Reading the interface of a minibinder against a Bacteroidota acyltransferase

The target, an acyltransferase from Bacteroidota or possibly one domain of it, had this sequence: MGGVNIKCPKKTFIGEDVIFDTNYPEDIVIEEGVRLTVGVRIVTHFMNPKTGSYDRGQVHVGKGAYIGMGTMVVKPVTIGEGAIVGAGAIVTKDIPSNEVWAGNPARFIRKR

The starting binder, 76 residues long, had this one: MTDEEIIKHEKKSMKAIRKIEKSGKWNKKSEELYSVANAAAVDELDKPDEYFEILFKAVEKDLSVDELIELLNELQ

In silico complex, binder last:
């Protein structure tokens, strides 16, 4: 996990083929109890089309959140505590705690 | 959710994809329907087959994402 800030590795599920696609692994924070399932990709180097340069931004995954298989996080976002993200989702916005989001782009489905 | 439950759900999820692919109906729309049903199934781990059956009907009937969400929320 190359310097990714995983707060409690023993209580974190990291599935097969999870990729932290970043030049700044410290920008990815994974709280305890998080489940990153197979094939999840988290990106923290974001091209700014106005400048042609890469921006930095944090991705924070809150305690106990479940990130479904093959999901890509493609913006700096906070995924709230206990959130569920459906498989294959494309996350472009913050996800509030205890909400279920899915789709491309990920959108609100229901509250837990 | 235990590690074993996560792995079981991943396997069911892959089987659902394969079923839709074999029917010839895997596309951008059905992939989104799949994502929605997958998320709902995680929230209600004791009913995964019911959520996937609703998914398969939604794909067959070419339902909108909003129509699928409504059906899934009624099951809860």

All structures and outcomes here are computed predictions, untested by experiment.

The site spanned the target's loops and neighboring strands. The binder's first helix lay across target Phe13, Arg35, Thr37, Val38 and Met69. Its second helix ran from target Gly103 and Ala87 toward Tyr66 and Ile84, and its fourth met target Arg107, Ile109 and Arg110. Each mutant was built from, and compared with, the best design so far, called the current lead. Mutations always refer to the binder.

The first mutant combined E10F and A39N and was a far poorer predicted binder. It could not be placed reliably on the target. In the starting helix 1, Glu10 had rested on target Thr37 and Val38, hydrogen bonding to the latter's backbone, which phenylalanine cannot do. Ala39, in helix 2, had grazed target Ile84, Gly86, Val100, Trp101 and Ala102, a setting that may leave little room for a larger, polar group. Either mutation could have been responsible.

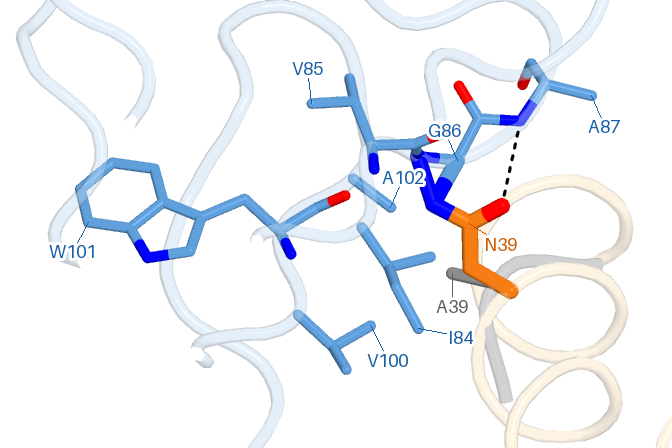
A39N near target Ile84, Gly86, Val100, Trp101 and Ala102, with the old side chain gray, the new one orange and target residues blue. The close-ups each come from a single predicted structure, whose polar contacts are dashed; the text counts only contacts that most of the models share.

Y34W left predicted binding about the same. This helix 2 position had touched target Ala87, and the larger ring also reached Met69 and Gly88. Elsewhere, binder Glu32 gained a salt bridge to target Arg107, while binder Met1 and Val36 lost contacts. Covering more surface brought no net benefit, and the starting design remained the lead.

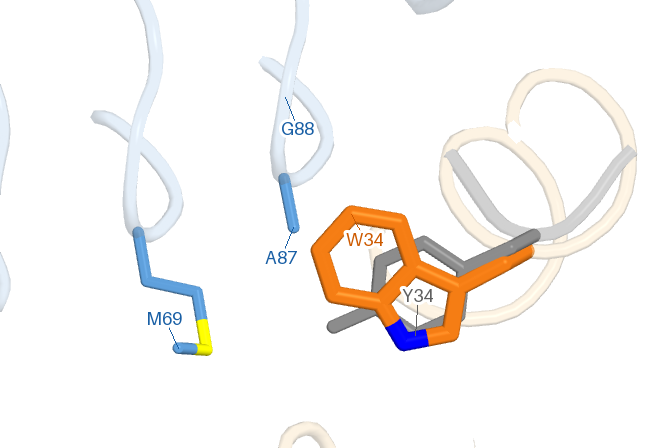
Y34W beside target Met69, Ala87 and Gly88.

Together, I6T, E10M and E44D gave a better predicted binder, which became the current lead. In helix 1, Thr6 still touched target Phe13 and Arg35 but no longer Thr37. Met10 gave up the glutamate's hydrogen bond, kept Thr37 and Val38, and added Phe13 and Met69, plausible partners for a flexible, nonpolar chain. Asp44, in a loop, had no lasting target contact, while binder Asp3 gained a salt bridge to target Arg35. The gain could not be assigned to any one mutation.

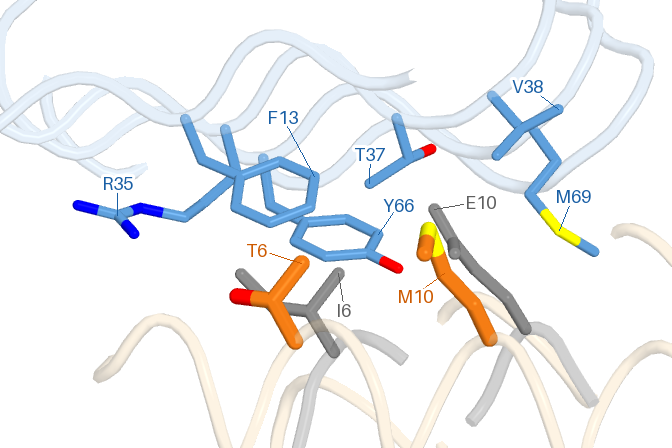
E10M and I6T among target Phe13, Arg35, Thr37, Val38, Tyr66 and Met69.

T2D with S35V produced a far poorer predicted binder, with no dependable binding geometry. Thr2, near the binder's N-terminus, had only brushed target Arg35. Ser35, in helix 2, had hydrogen bonded to the backbone of target Ala87 and Gly103. Valine has no hydroxyl to offer those polar groups and is bulkier, making it the likelier culprit, although it was not tested alone.

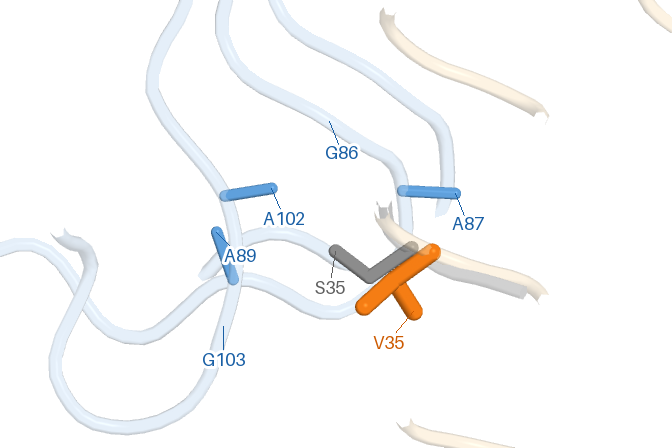
S35V near target Gly86, Ala87, Ala89, Ala102 and Gly103.

D43N made a poorer predicted binder. Asp43, in helix 2, had formed salt bridges with target Arg110 and Arg112 and leaned on Ile84 and Val100. Asparagine still touched Ile84 and hydrogen bonded to Arg112, but the salt bridges and the Val100 contact disappeared. Because the two side chains are nearly the same shape, this single mutation suggested that the negative charge itself mattered.

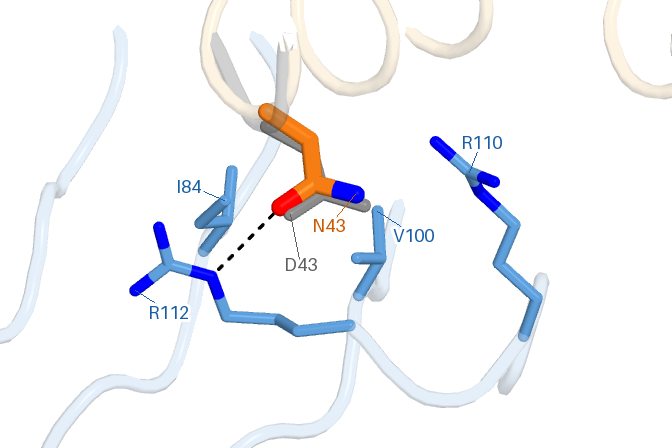
D43N with target Ile84, Val100, Arg110 and Arg112.

The pair M10E and D62G was neither a better nor a poorer predicted binder, so the lead stood. Glu10 recovered the hydrogen bond to the backbone of target Val38 and lost touch with Met69, perhaps an even trade. Binder position 62, in a loop, stayed clear of the target either way. This cast doubt on methionine as the sole source of the earlier gain.

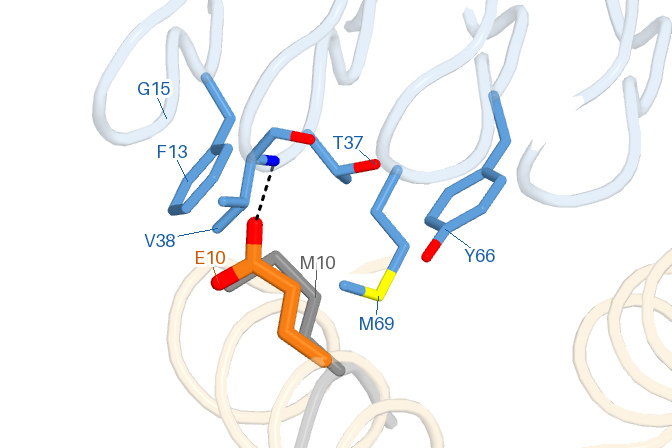
M10E among target Phe13, Thr37, Val38, Tyr66 and Met69.

A poorer predicted binder came from D3Y, M10I and E32H. Tyr3 stayed against target Phe13 but could not keep the salt bridge to Arg35. Ile10 had neither methionine's reach to target Met69 nor glutamate's hydrogen bond. His32, in helix 2, settled against target Gly103. The losses in helix 1 offered a plausible explanation, though their shares could not be separated.

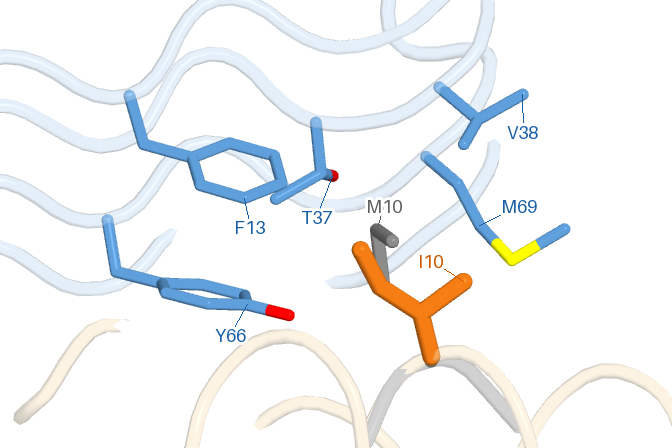
M10I among target Phe13, Thr37, Val38, Tyr66 and Met69.

The mutant carrying E32L, Y34R and I69V was a poorer predicted binder. The mutated positions changed little in their contacts: Leu32 skimmed target Gly103, Arg34 still met Ala87, and Val69, in helix 4, still met Ile109. Elsewhere, binder Asp66 lost its salt bridge to target Arg107, Met10 lost target Met69, and Asp43 lost target Val100. Removing an acid and adding a base may also have been unfavorable at this arginine-rich site.

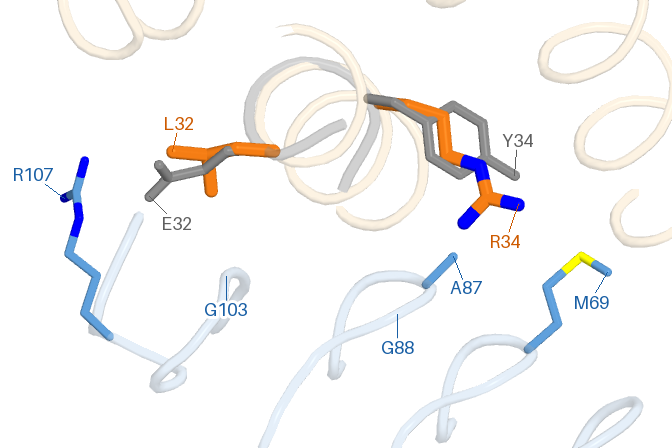
Y34R and E32L near target Met69, Ala87, Gly88, Gly103 and Arg107.

With L72A, the design became a better predicted binder and took over as the current lead. Leu72, in helix 4, had made only glancing contact with target Arg110, whereas Ala72 hydrogen bonded to it through the binder's backbone. Binder Tyr51 and the backbone of Ala40 also gained hydrogen bonds to that arginine, and Asn73 gained one to the backbone of target Ile109. Trimming the leucine probably let Arg110 settle among polar partners, showing how a smaller side chain can help.

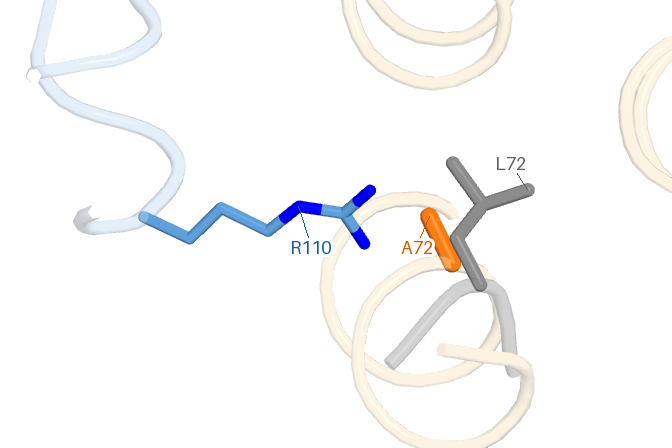
L72A beside target Arg110.

I69T and A72G yielded a far poorer predicted binder. Thr69 hardly reached target Ile109, which isoleucine had sat firmly against, and Gly72 lost the backbone hydrogen bond to Arg110. Binder Ala40 and Tyr51 also let go of Arg110, and Glu32 replaced Asp66 as the partner of target Arg107. Both new residues favor helices less than those they replaced, so a looser helix 4 may have compounded the lost nonpolar contact.

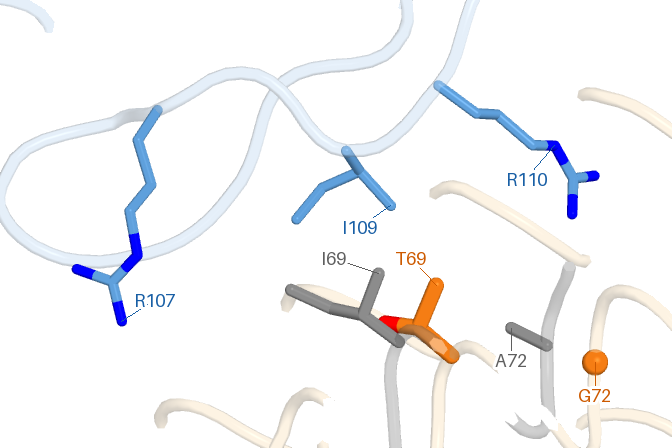
I69T and A72G facing target Arg107, Ile109 and Arg110.

Combining E32Q and N38D, both in helix 2, gave a better predicted binder, and both were carried into the new lead. Glu32 had rested on target Gly103, while Gln32 hydrogen bonded to the backbone of Asn104. Asp38 held the backbone of target Ala87 much as asparagine had. Binder Tyr51 lost its hydrogen bond to target Arg110, so that bond was apparently dispensable. The contacts did not settle which mutation helped.

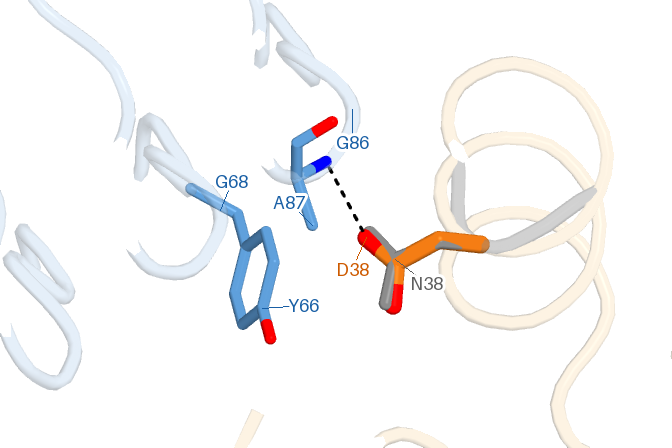
N38D near target Tyr66, Gly68, Gly86 and Ala87.

M10E and Q32V made a comparable predicted binder and were not kept. Glu10 again exchanged contact with target Met69 for the hydrogen bond to Val38. Val32 only brushed target Gly103 and Asn104. Losing glutamine's hydrogen bond at no evident cost hinted that Asp38 had mattered more in the preceding step, though the accompanying M10E left that uncertain.

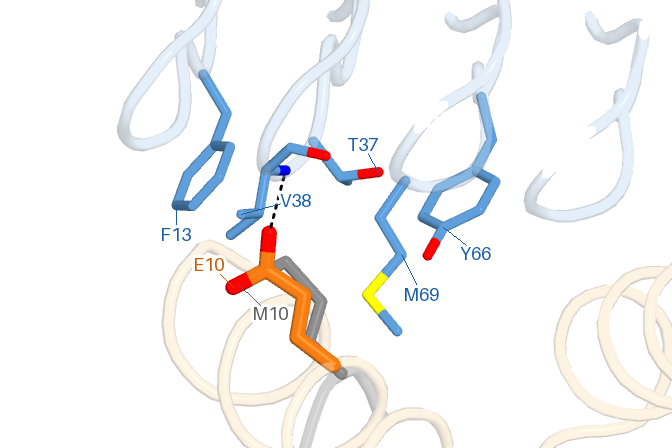
M10E with target Phe13, Thr37, Val38, Tyr66 and Met69.

The triple mutant M1F, T6D and S35K was a far poorer predicted binder. Phe1 added target Arg35 to its Tyr66 contact, and Asp6 traded Phe13 for a salt bridge to Arg35 and a hydrogen bond to Tyr66. Lys35 hydrogen bonded to the backbone of target Gly88 instead of Ala87 and Gly103. Meanwhile binder Ile7 and Met10 came away from target Phe13, and Met10 from Thr37 too. The long lysine may have displaced the binder, or Asp6 may have pulled helix 1 aside; either way, the new polar contacts did not compensate.

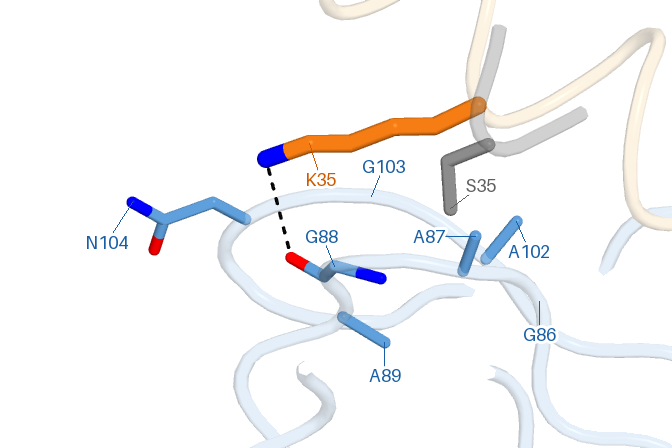
S35K near target Gly86, Ala87, Gly88, Ala89, Gly103 and Asn104.

After V42A, predicted binding was essentially unchanged, and the lead was retained. Val42, in helix 2, had touched target Tyr66 and Ile84, and alanine kept only Tyr66. Binder His9 picked up Tyr66 and Tyr51 regained target Arg110, which may have offset the loss.

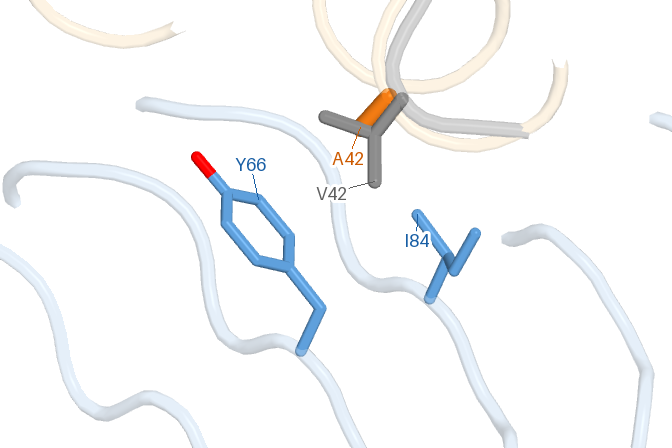
V42A beside target Tyr66 and Ile84.

T2I, I7K and A39E resulted in a far poorer predicted binder that found no trustworthy position on the target. Thr2 had been marginal, but Ile7 in helix 1 had lain against target Phe13, a nonpolar partner less suited to lysine. Glu39 would have pushed a charge into the largely nonpolar patch around target Ile84, Val100 and Ala102. Both mutants that enlarged Ala39 fared badly, consistent with a tight space, though each carried other mutations.

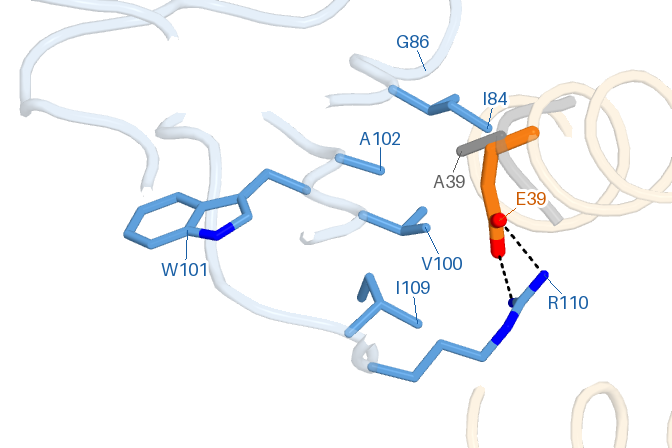
A39E near target Ile84, Gly86, Val100, Trp101, Ala102, Ile109 and Arg110.

M10E, Y34N and A40Q gave a far poorer predicted binder, again without a credible bound arrangement. Glu10 had been tolerated before, so suspicion fell on the two helix 2 mutations. Asn34 removed the aromatic ring from target Ala87, and Gln40 may have crowded target Arg110 where the backbone of Ala40 had bonded to it.

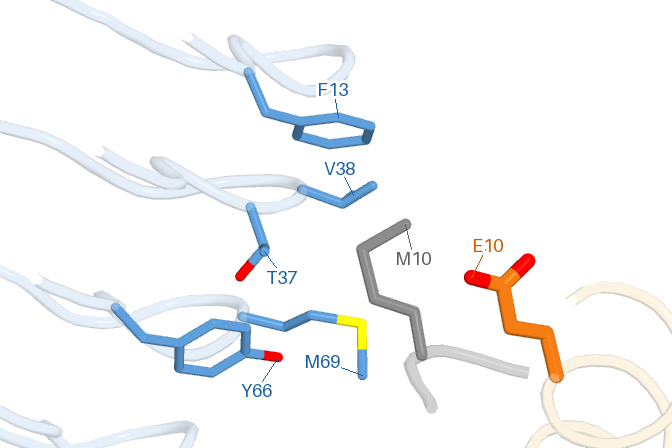
M10E, with the mutant laid onto the current lead's pose, among target Phe13, Thr37, Val38, Tyr66 and Met69.

The best design overall carried I6T, E10M, E32Q, N38D, E44D and L72A. It was a far better predicted binder than the start, with a confidently modelled interface and this sequence: MTDEETIKHMKKSMKAIRKIEKSGKWNKKSEQLYSVADAAAVDDLDKPDEYFEILFKAVEKDLSVDELIELANELQ

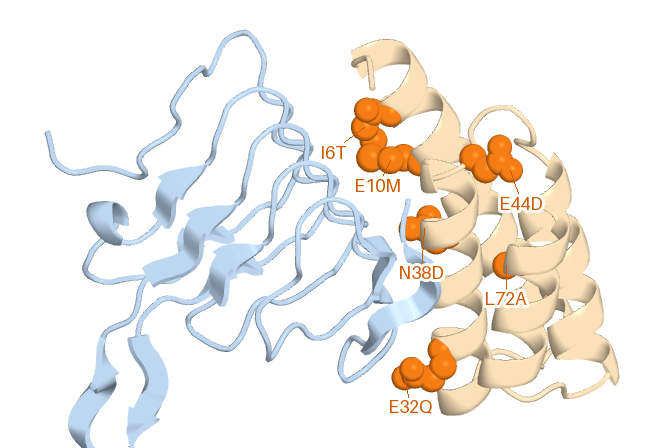
The final complex, with the target pale blue, the binder pale orange and side chains that differ from the start as orange spheres.

The clearest preferences in these predictions, supported by single mutations, lay around target Arg110 and Arg112. They favored an acid at binder position 43 to pair with both arginines, and alanine over leucine at 72, apparently leaving Arg110 room to reach the binder's backbone. Nearby, they favored isoleucine at binder position 69 against target Ile109, and the better designs kept Asp66 paired with target Arg107.

Along helix 2, where much of the evidence came from combined mutations, the predictions favored serine at 35 and aspartate at 38 for bonding to the target's backbone, alanines at 39 and 40, and an aromatic ring at 34. Positions 32 and 42 were more forgiving. In helix 1 they favored nonpolar contact with target Phe13, as from Ile7, an acid at 3 for target Arg35, and either methionine or glutamate at 10. The changes to avoid appeared to be neutralizing Asp43, replacing Ser35, enlarging the two helix 2 alanines, and putting threonine and glycine together on the contact face of helix 4.